# Nanobody substitutions against a universal stress protein

The target is a universal stress protein from Desulfobacterales: MYKNILVPLDGSKRAESILPHVETLARSFKGKVIFFVAIEPVLMLEYNEIIGMSEFMEKNDYLKEKTAAYLDSLEKKFSQKGIEVRTLISHGSAVKAIVDAAERENADLVAMASHGRTGLSRTFYGSIAAGVLQRIDRPLLLIRSRGDE

Starting nanobody, numbered sequentially along the chain: EVQLLESGGGEVQPGGSLRLSCAASGFTISSSAMSWYRQAPGKQREWVSTIYRDGDTNYAESVKGRFTISRDNAKNTLYLQMSSLRAEDTAVYYCAKKNYYGATLRDPSGYDYWGQGTLVTVKP

The two are predicted to dock like this:
Amino acid sequence: MYKNILVPLDGSKRAESILPHVETLARSFKGKVIFFVAIEPVLMLEYNEIIGMSEFMEKNDYLKEKTAAYLDSLEKKFSQKGIEVRTLISHGSAVKAIVDAAERENADLVAMASHGRTGLSRTFYGSIAAGVLQRIDRPLLLIRSRGDE
Amino acid sequence: EVQLLESGGGEVQPGGSLRLSCAASGFTISSSAMSWYRQAPGKQREWVSTIYRDGDTNYAESVKGRFTISRDNAKNTLYLQMSSLRAEDTAVYYCAKKNYYGATLRDPSGYDYWGQGTLVTVKP
């Protein structure tokens, strides 16, 4: 019974390839969808240490705003289709953040793409998916992105 | 500290209008998605409307065309203009602030901050 589906995303098209699958599952099981983004804390130190505290705070505010806007867009789209949606942001490494979120939200499915090389992040989603597979204690749906670069 | 205070409830005749207000403190109201929820006696709390950070709005089917959500950023206040009210609109109305960074385990909507509610009664 997939009633609480955690959907880790990073803003890339590859990660979003999970979305049609999630839509089908949520409709079929009348499940809630939890869109989740992990933000690694950014410590911006220039090699000549010119960065100021106000510049650092502006960048952090921008990342928070951008992530919130991204999640609001997803919530609006899925809610318009009659799907119950929640959004969630956590700080920390992606693998730990995903596992912790699944536990905290009592997810009965984690659904994610296995490859997210393109987009804003250059981290291979495969290594994150492998880490989640090693640690997750509940159903995991992994899809392989189609390799569109 | 985030605080939300609803007001503007009361009794109205069918077909009447009311304007609910939600005064916000502890955050800038435009920095978060804001929603109205309602709970009729003996029923589960239901979503009514959301205004997003960019100003876009969304409504439950039961209230489309009759209710309008808006905000006044200068007054840091959320509004719900209700018109063509019906008996089934009788409920306690709550405003809620979206929490993007986590919720308590007991919050099924993903909204962590709620007001105390304001009662709207539409006479039969």
């Amino acid at each position: 019974m997939y009633k609480n589906i955690l959907v880790p995303l990073d803003g890339s098209k590859r990660a979003e390839s999970i979305l049609p699958h999630v839509e089908t599952l949520a409709r079929s099981f009348k499940g809630k969808v939890i869109f989740f983004v992990a933000i690694e804390p950014v410590l911006m130190l220039e090699y000549n240490e010119i960065i100021g505290m106000s510049e650092f705070m502006e960048k952090n505010d921008y990342l928070k705003e951008k992530t919130a806007a991204y999640l609001d867009s997803l919530e609006k789209k899925f809610s318009q289709k009659g799907i119950e949606v929640r959004t969630l942001i956590s700080h920390g490494s992606a693998v730990k953040a995903i596992v912790d979120a699944a536990e905290r939200e009592n997810a009965d499915l984690v659904a994610m793409a296995s490859h997210g090389r393109t987009g804003l992040s250059r981290t291979f989603y495969g290594s994150i998916a492998a880490g989640v597979l090693q640690r997750i204690d509940r159903p995991l749906l992994l899809i392989r992105s189609r390799g569109d670069e | 500290e985030v605080q939300l205070l609803e007001s503007g409830g009361g009794e109205v005749q069918p077909g009447g209008s009311l304007r609910l207000s939600c005064a916000a403190s502890g955050f800038t109201i435009s920095s978060s998605a804001m929603s109205w929820y309602r709970q009729a006696p003996g029923k589960q709390r239901e979503w009514v409307s959301t205004i997003y950070r960019d100003g876009d709005t969304n409504y439950a089917e039961s209230v489309k065309g009759r209710f309008t959500i808006s905000r006044d950023n200068a007054k840091n206040t959320l509004y719900l203009q209700m018109s063509s009210l019906r008996a089934e609109d009788t409920a306690v109305y709550y405003c809620a602030k979206k929490n993007y960074y986590g919720a308590t385990l007991r919050d099924p909507s993903g909204y962590d901050y709620w007001g105390q509610g304001t009662l709207v009664t539409v006479k039969p």

All structures and binding outcomes here are computed predictions, not measurements.

## CDR2 and CDR3 at the target's helices

Q: Do the binder substitutions Arg53 to Lys and Gly110 to Asn improve binding?

A: No, predicted binding is far worse. In CDR2, Arg53 makes a salt bridge and a hydrogen bond with target Glu65, while Gly110 in CDR3 grazes target Arg86. The candidate cannot be placed reliably, and neither substitution can be blamed alone.

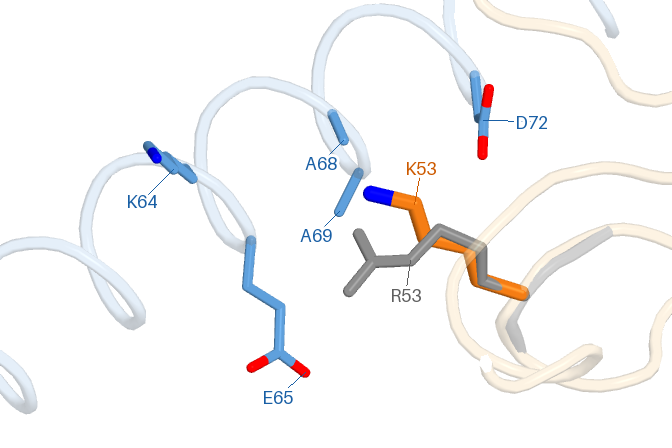
Arg53 to Lys overlaid near target Glu65, with the old side chain gray, the new one orange and target residues blue. Each close-up shows one of several predicted models, with close polar atoms joined by dashes; the description keeps to bonds found in a majority of the models.

Q: Should I expect Tyr100 to Val to boost binding?

A: No, expect a steep decline. Tyr100 in CDR3 rests against target Ala68 and Asp72, hydrogen-bonds to Asp72 and pairs backbones with Ile89. Valine gives no dependable pose, plausibly because it lacks the ring and hydroxyl.

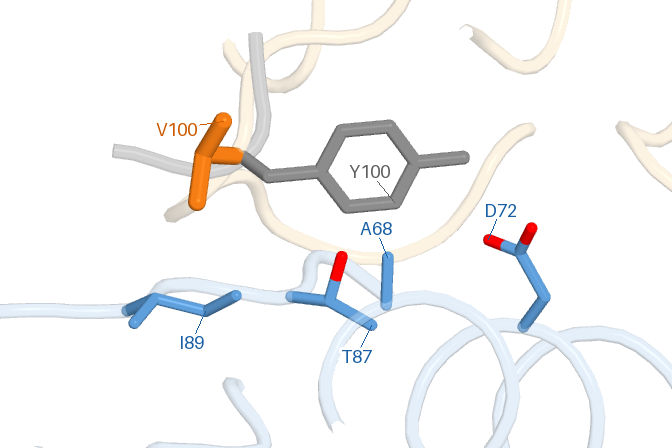
Tyr100 to Val overlaid near target Ala68, Asp72 and Ile89.

Q: With Asp56 to Trp and Tyr100 to Arg, would the complex be more or less stable?

A: Less stable, by prediction. The candidate removes both the tyrosine ring and the CDR2 charge that pairs with target Lys76. Either loss could explain its uncertain placement.

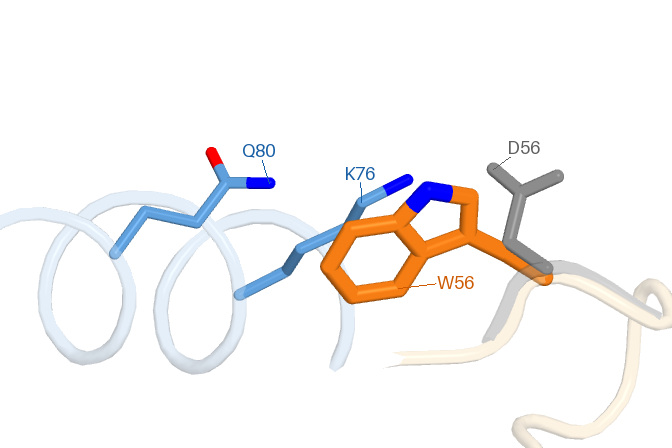
Asp56 to Trp overlaid near target Lys76 and Gln80.

Q: Tyr111 to Trp: good idea or bad idea for binding?

A: Neither, really; predicted binding holds steady. Tyr111 in CDR3 only brushes target Glu75, whereas tryptophan lies against target Arg86, Leu88 and Glu105 and hydrogen-bonds to the last. The contacts do not explain why nothing is gained, and Tyr111 stays.

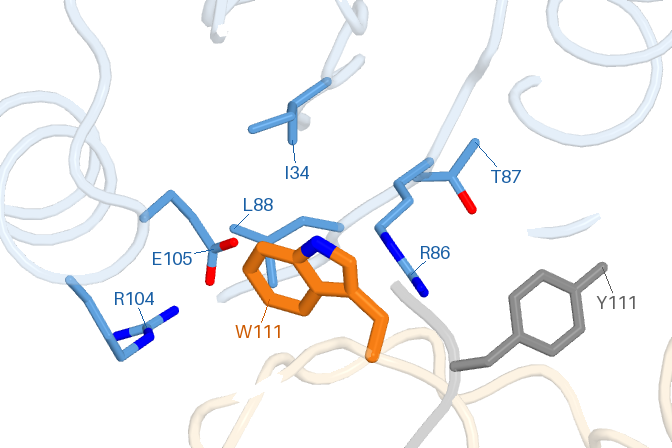
Tyr111 to Trp near target Arg86, Leu88 and Glu105.

Q: Do Arg53 to Leu and Asp54 to Asn improve binding?

A: Yes, predicted binding improves, and this candidate becomes the baseline. Position 53 trades its bonds to target Glu65 for a backbone hydrogen bond to target Asp72. Position 54 has no lasting contact before or after. Removing its charge near an acidic helix may help, but the two effects cannot be separated.

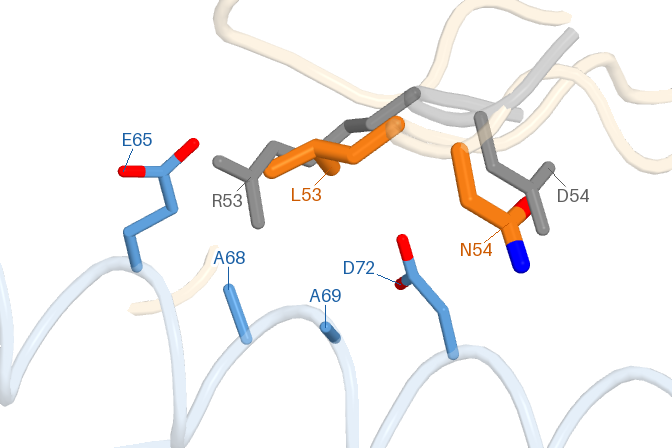
Arg53 to Leu and Asp54 to Asn near target Glu65 and Asp72.

Q: Should I expect Leu53 to Pro and Tyr101 to Phe to boost binding?

A: No, expect a large drop. Proline restricts the backbone that bonds to target Asp72, and phenylalanine strips the hydroxyl from a CDR3 ring beside target Ile89 and His91. Either might be why no convincing complex emerges.

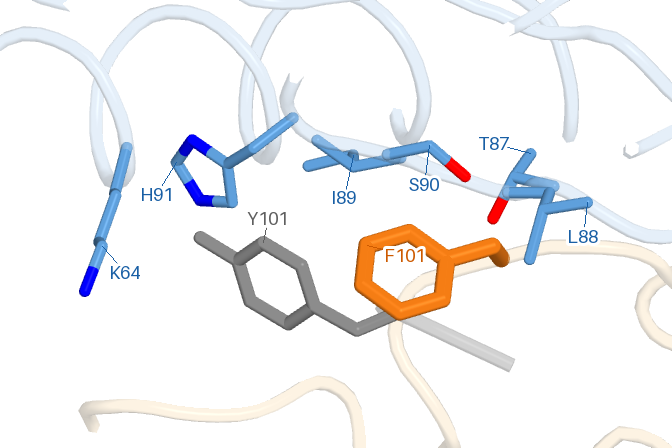
Tyr101 to Phe overlaid near target Lys64, Ile89 and His91.

## CDR3 and the charged contacts

Q: If Asp107 to Ser went into the binder, would the complex be more or less stable?

A: Far more stable in the model, so Ser107 joins the baseline. Aspartate skims target Arg86, and serine holds no steady contact. The gains appear at binder Thr104, which now hydrogen-bonds to target Lys32, leans on Arg86 and makes a backbone hydrogen bond with Glu105. The loop probably settles differently without the aspartate.

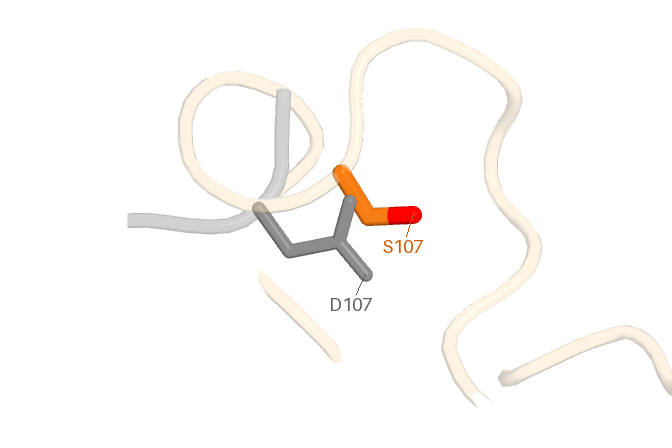
Asp107 to Ser, with no target residue close enough to draw.

Q: Tyr100 to Trp with Pro108 to Trp: good idea or bad?

A: Bad idea; predicted binding drops sharply. In the baseline, Tyr100 fits against target Ala68, Asp72 and Ile89, and Pro108's backbone bonds to target Arg86. The candidate has no trustworthy pose, perhaps through added bulk or lost loop rigidity.

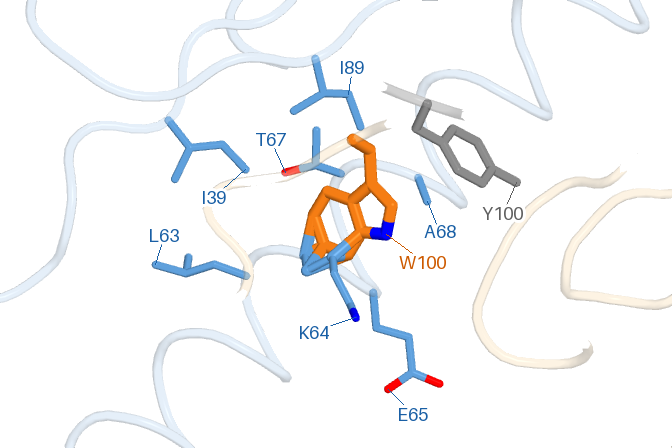
Tyr100 to Trp near target Lys64, Ala68 and Ile89.

Q: Do Thr104 to Ser and Leu105 to Ser improve binding?

A: No, the prediction is roughly neutral, and the baseline stands. Ser104 keeps threonine's hydrogen bonds to target Glu105 and bonds to Arg86 instead of Lys32. Ser105 loses leucine's contacts with target Glu105 and Asn106. The retained hydroxyl at binder position 104 may suffice to hold the loop.

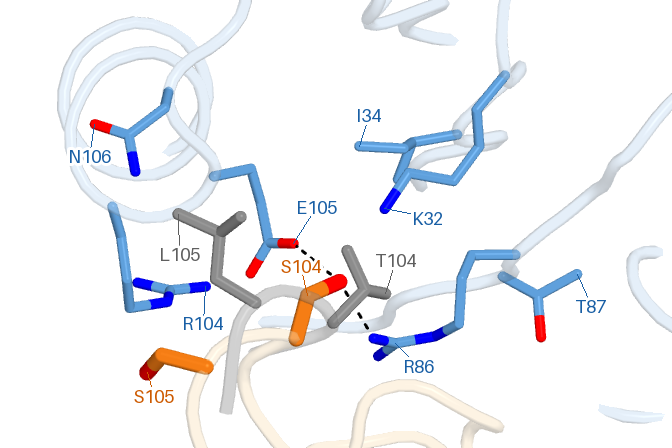
Thr104 to Ser and Leu105 to Ser near target Lys32, Arg86 and Glu105.

Q: Should I expect Thr104 to Arg and Ser109 to Asp to boost binding?

A: No, expect a decline. Arg104 loses threonine's hold on target Lys32, Arg86 and Glu105, and Asp109 loses serine's faint touch on Arg86. Binder Leu105 and Pro108 also shed contacts, which new packing by Tyr52 and Tyr111 apparently cannot offset. Arginine may sit poorly among the target's positive charges.

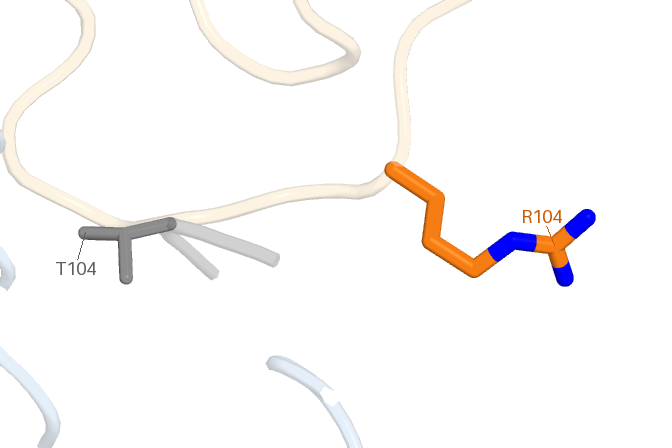
Thr104 to Arg, with no target residue within drawing range.

Q: With Asp56 to Glu and Lys98 to Met, would the complex be more or less stable?

A: Much less stable, as computed. Lys98 in CDR3 forms salt bridges with target Asp72 and Glu75 and hydrogen-bonds to Thr87, which neutral methionine cannot reproduce. Glu56 keeps the charge suited to target Lys76 but is longer. Losing lysine seems the likelier cause, though no reliable pose confirms it.

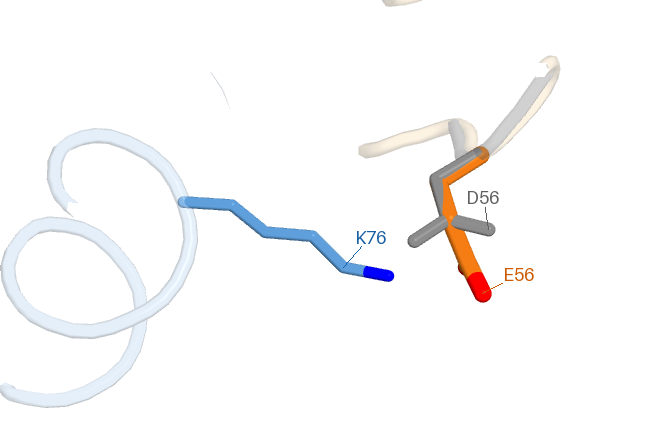
Asp56 to Glu overlaid near target Lys76.

Q: Leu105 to Asn with Ser109 to Gln: good idea or bad?

A: Bad idea; modelled binding drops. Asn105 gives up leucine's contacts with target Glu105 and Asn106, while position 109 still just grazes target Arg86. Binder Thr104 loses the contacts that arrived with Ser107, suggesting a loop shift that outweighs Tyr101's added packing on target Lys64.

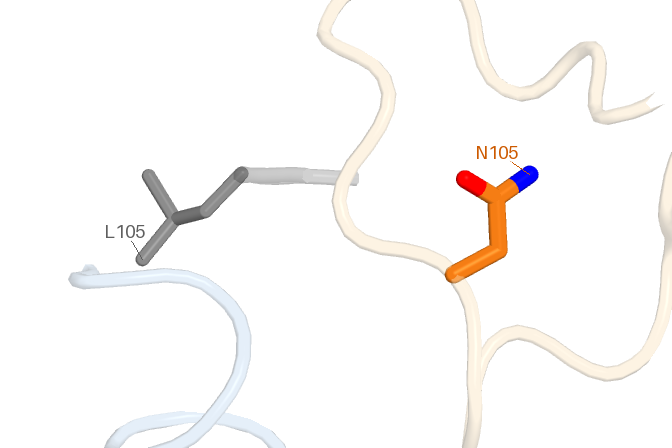
Leu105 to Asn, with no target residue near enough to show.

## CDR3 along the target strand

Q: Does Ala103 to Tyr improve binding?

A: No, it makes predicted binding worse. Alanine scarcely reaches target Leu88, Arg104 and Glu105, whereas tyrosine packs against them and Ala101. Binder Tyr52 also gains contact with target Glu75. However, binder Thr104 loses its contacts with target Lys32 and Arg86 and its backbone bond with Glu105, so the ring may displace its neighbour.

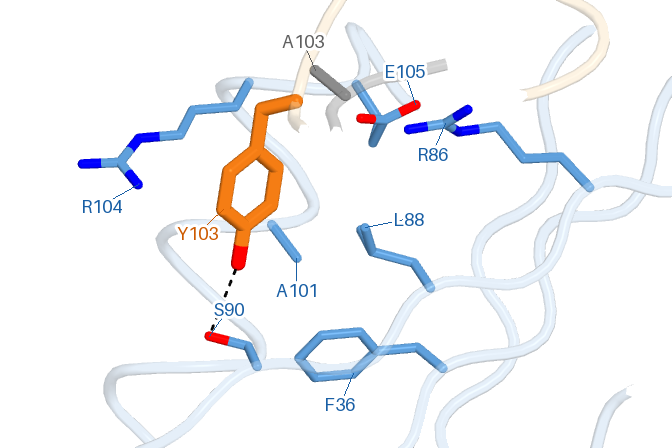
Ala103 to Tyr near target Leu88, Ala101, Arg104 and Glu105.

Q: Should I expect Tyr100 to Trp and Tyr101 to Thr to boost binding?

A: No, expect a severe decline. Both tyrosines cover target Ile89, and Tyr101 also meets target His91. Enlarging one ring and removing the other probably spoils that fit, leaving the binder's position unresolved.

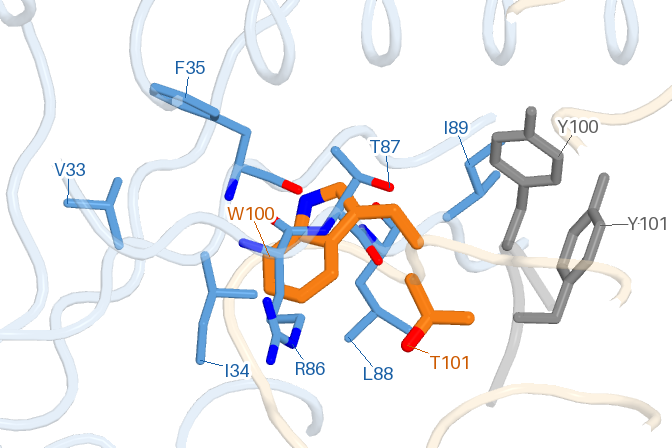
Tyr100 to Trp and Tyr101 to Thr overlaid near target Thr87, Leu88 and Ile89.

Q: With Tyr101 to Val and Pro108 to Asp, would the complex be more or less stable?

A: Far less stable, by prediction. Valine offers target Ile89 and His91 less surface than tyrosine, and aspartate may loosen the backbone that bonds to target Arg86. Without a credible pose, both explanations remain tentative.

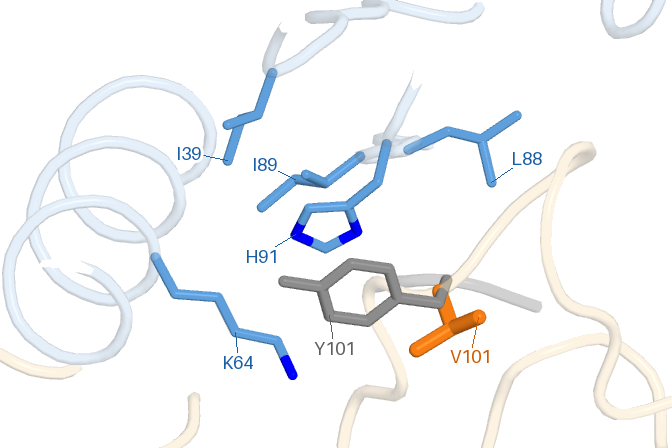
Tyr101 to Val near target Ile89 and His91.

Q: Ala103 to Tyr with Leu105 to Thr: good idea or bad?

A: Good idea; predicted affinity rises, and both enter the baseline. Tyr103 again covers target Leu88, Ala101, Arg104 and Glu105. Thr105 keeps leucine's packing on target Glu105, leaves Asn106 and hydrogen-bonds to the backbone of target Arg104. Since Tyr103 alone fares worse, Thr105 makes the difference here, perhaps by anchoring the loop so that binder Thr104 stays against target Arg86.

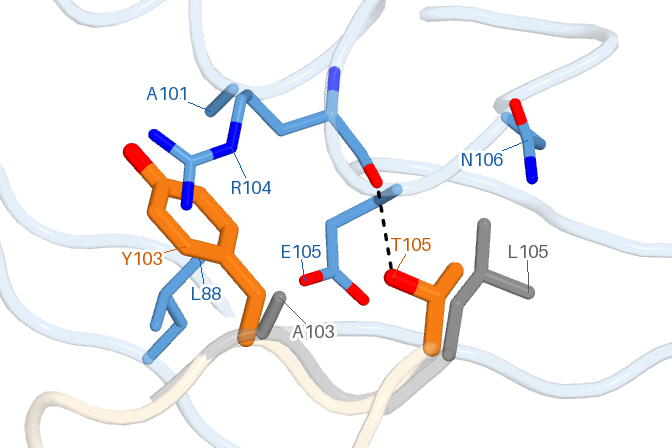
Ala103 to Tyr and Leu105 to Thr near target Leu88, Arg104 and Glu105.

## Around the rim of the interface

Q: Does Ser31 to Tyr improve binding?

A: No, it is predicted to be roughly neutral, so Ser31 stays. This CDR1 position goes from brushing target Glu65 to resting against it. A ring on a flexible, charged side chain probably adds little.

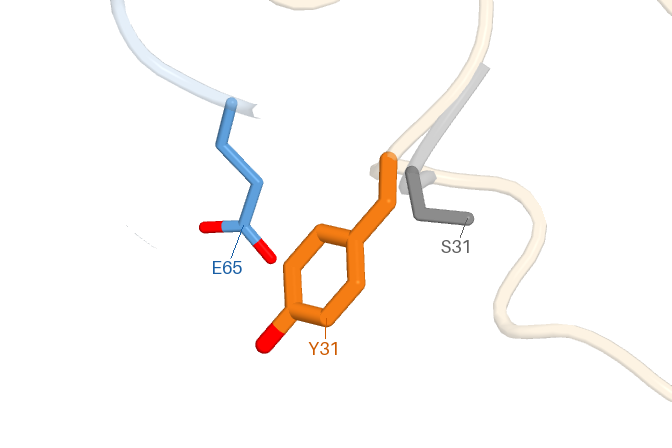
Ser31 to Tyr near target Glu65.

Q: Should I expect Asn58 to Glu and Thr104 to Trp to boost binding?

A: No, expect a large decline. Asn58 in CDR2 hydrogen-bonds to target Ser79, and Thr104 nestles against target Arg86 and Glu105. The new charge or the bulky ring could disrupt these contacts, and the candidate finds no clear placement.

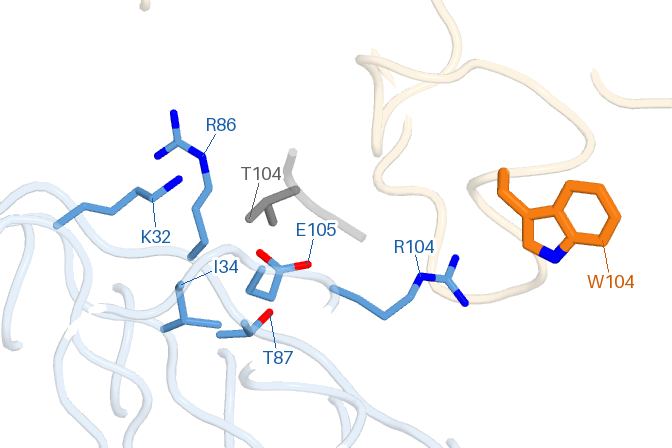
Thr104 to Trp overlaid near target Lys32, Arg86 and Glu105.

## The whole interface

The best design carries Arg53 to Leu, Asp54 to Asn, Ala103 to Tyr, Leu105 to Thr and Asp107 to Ser. It is predicted to bind far better than the start, with moderate confidence in its interface.

Its sequence: EVQLLESGGGEVQPGGSLRLSCAASGFTISSSAMSWYRQAPGKQREWVSTIYLNGDTNYAESVKGRFTISRDNAKNTLYLQMSSLRAEDTAVYYCAKKNYYGYTTRSPSGYDYWGQGTLVTVKP

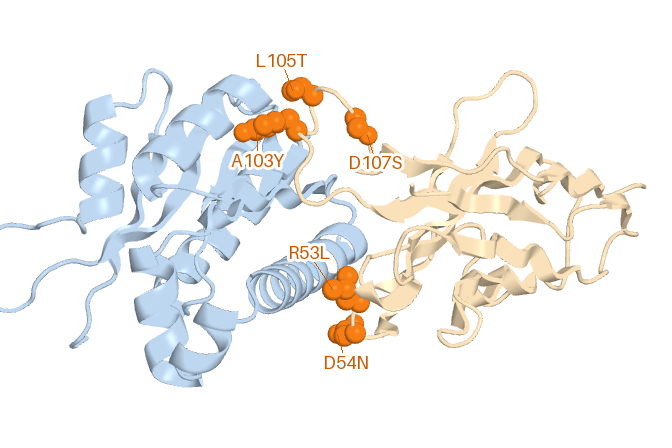
The final complex, with the target pale blue, the binder pale orange and side chains that differ from the start as orange spheres.

The predictions favor complementary charges along the target helix: binder Lys98 facing Asp72 and Glu75, and binder Asp56 facing Lys76. Binder Tyr52 adds packing there, and Asn58 a hydrogen bond.

They also favor tyrosines at binder positions 100 and 101, over target Ile89. Every candidate replacing either fares worse, although only Tyr100 to Val is tested alone.

Near target Arg86 and Glu105, the preferred binder loop has a small hydroxyl side chain at 104, serine rather than aspartate at 107, and Tyr103 paired with Thr105, with Pro108 retained. The predictions argue against bulky residues at 104, and against adding contacts at the expense of a neighbour's hydrogen bonds.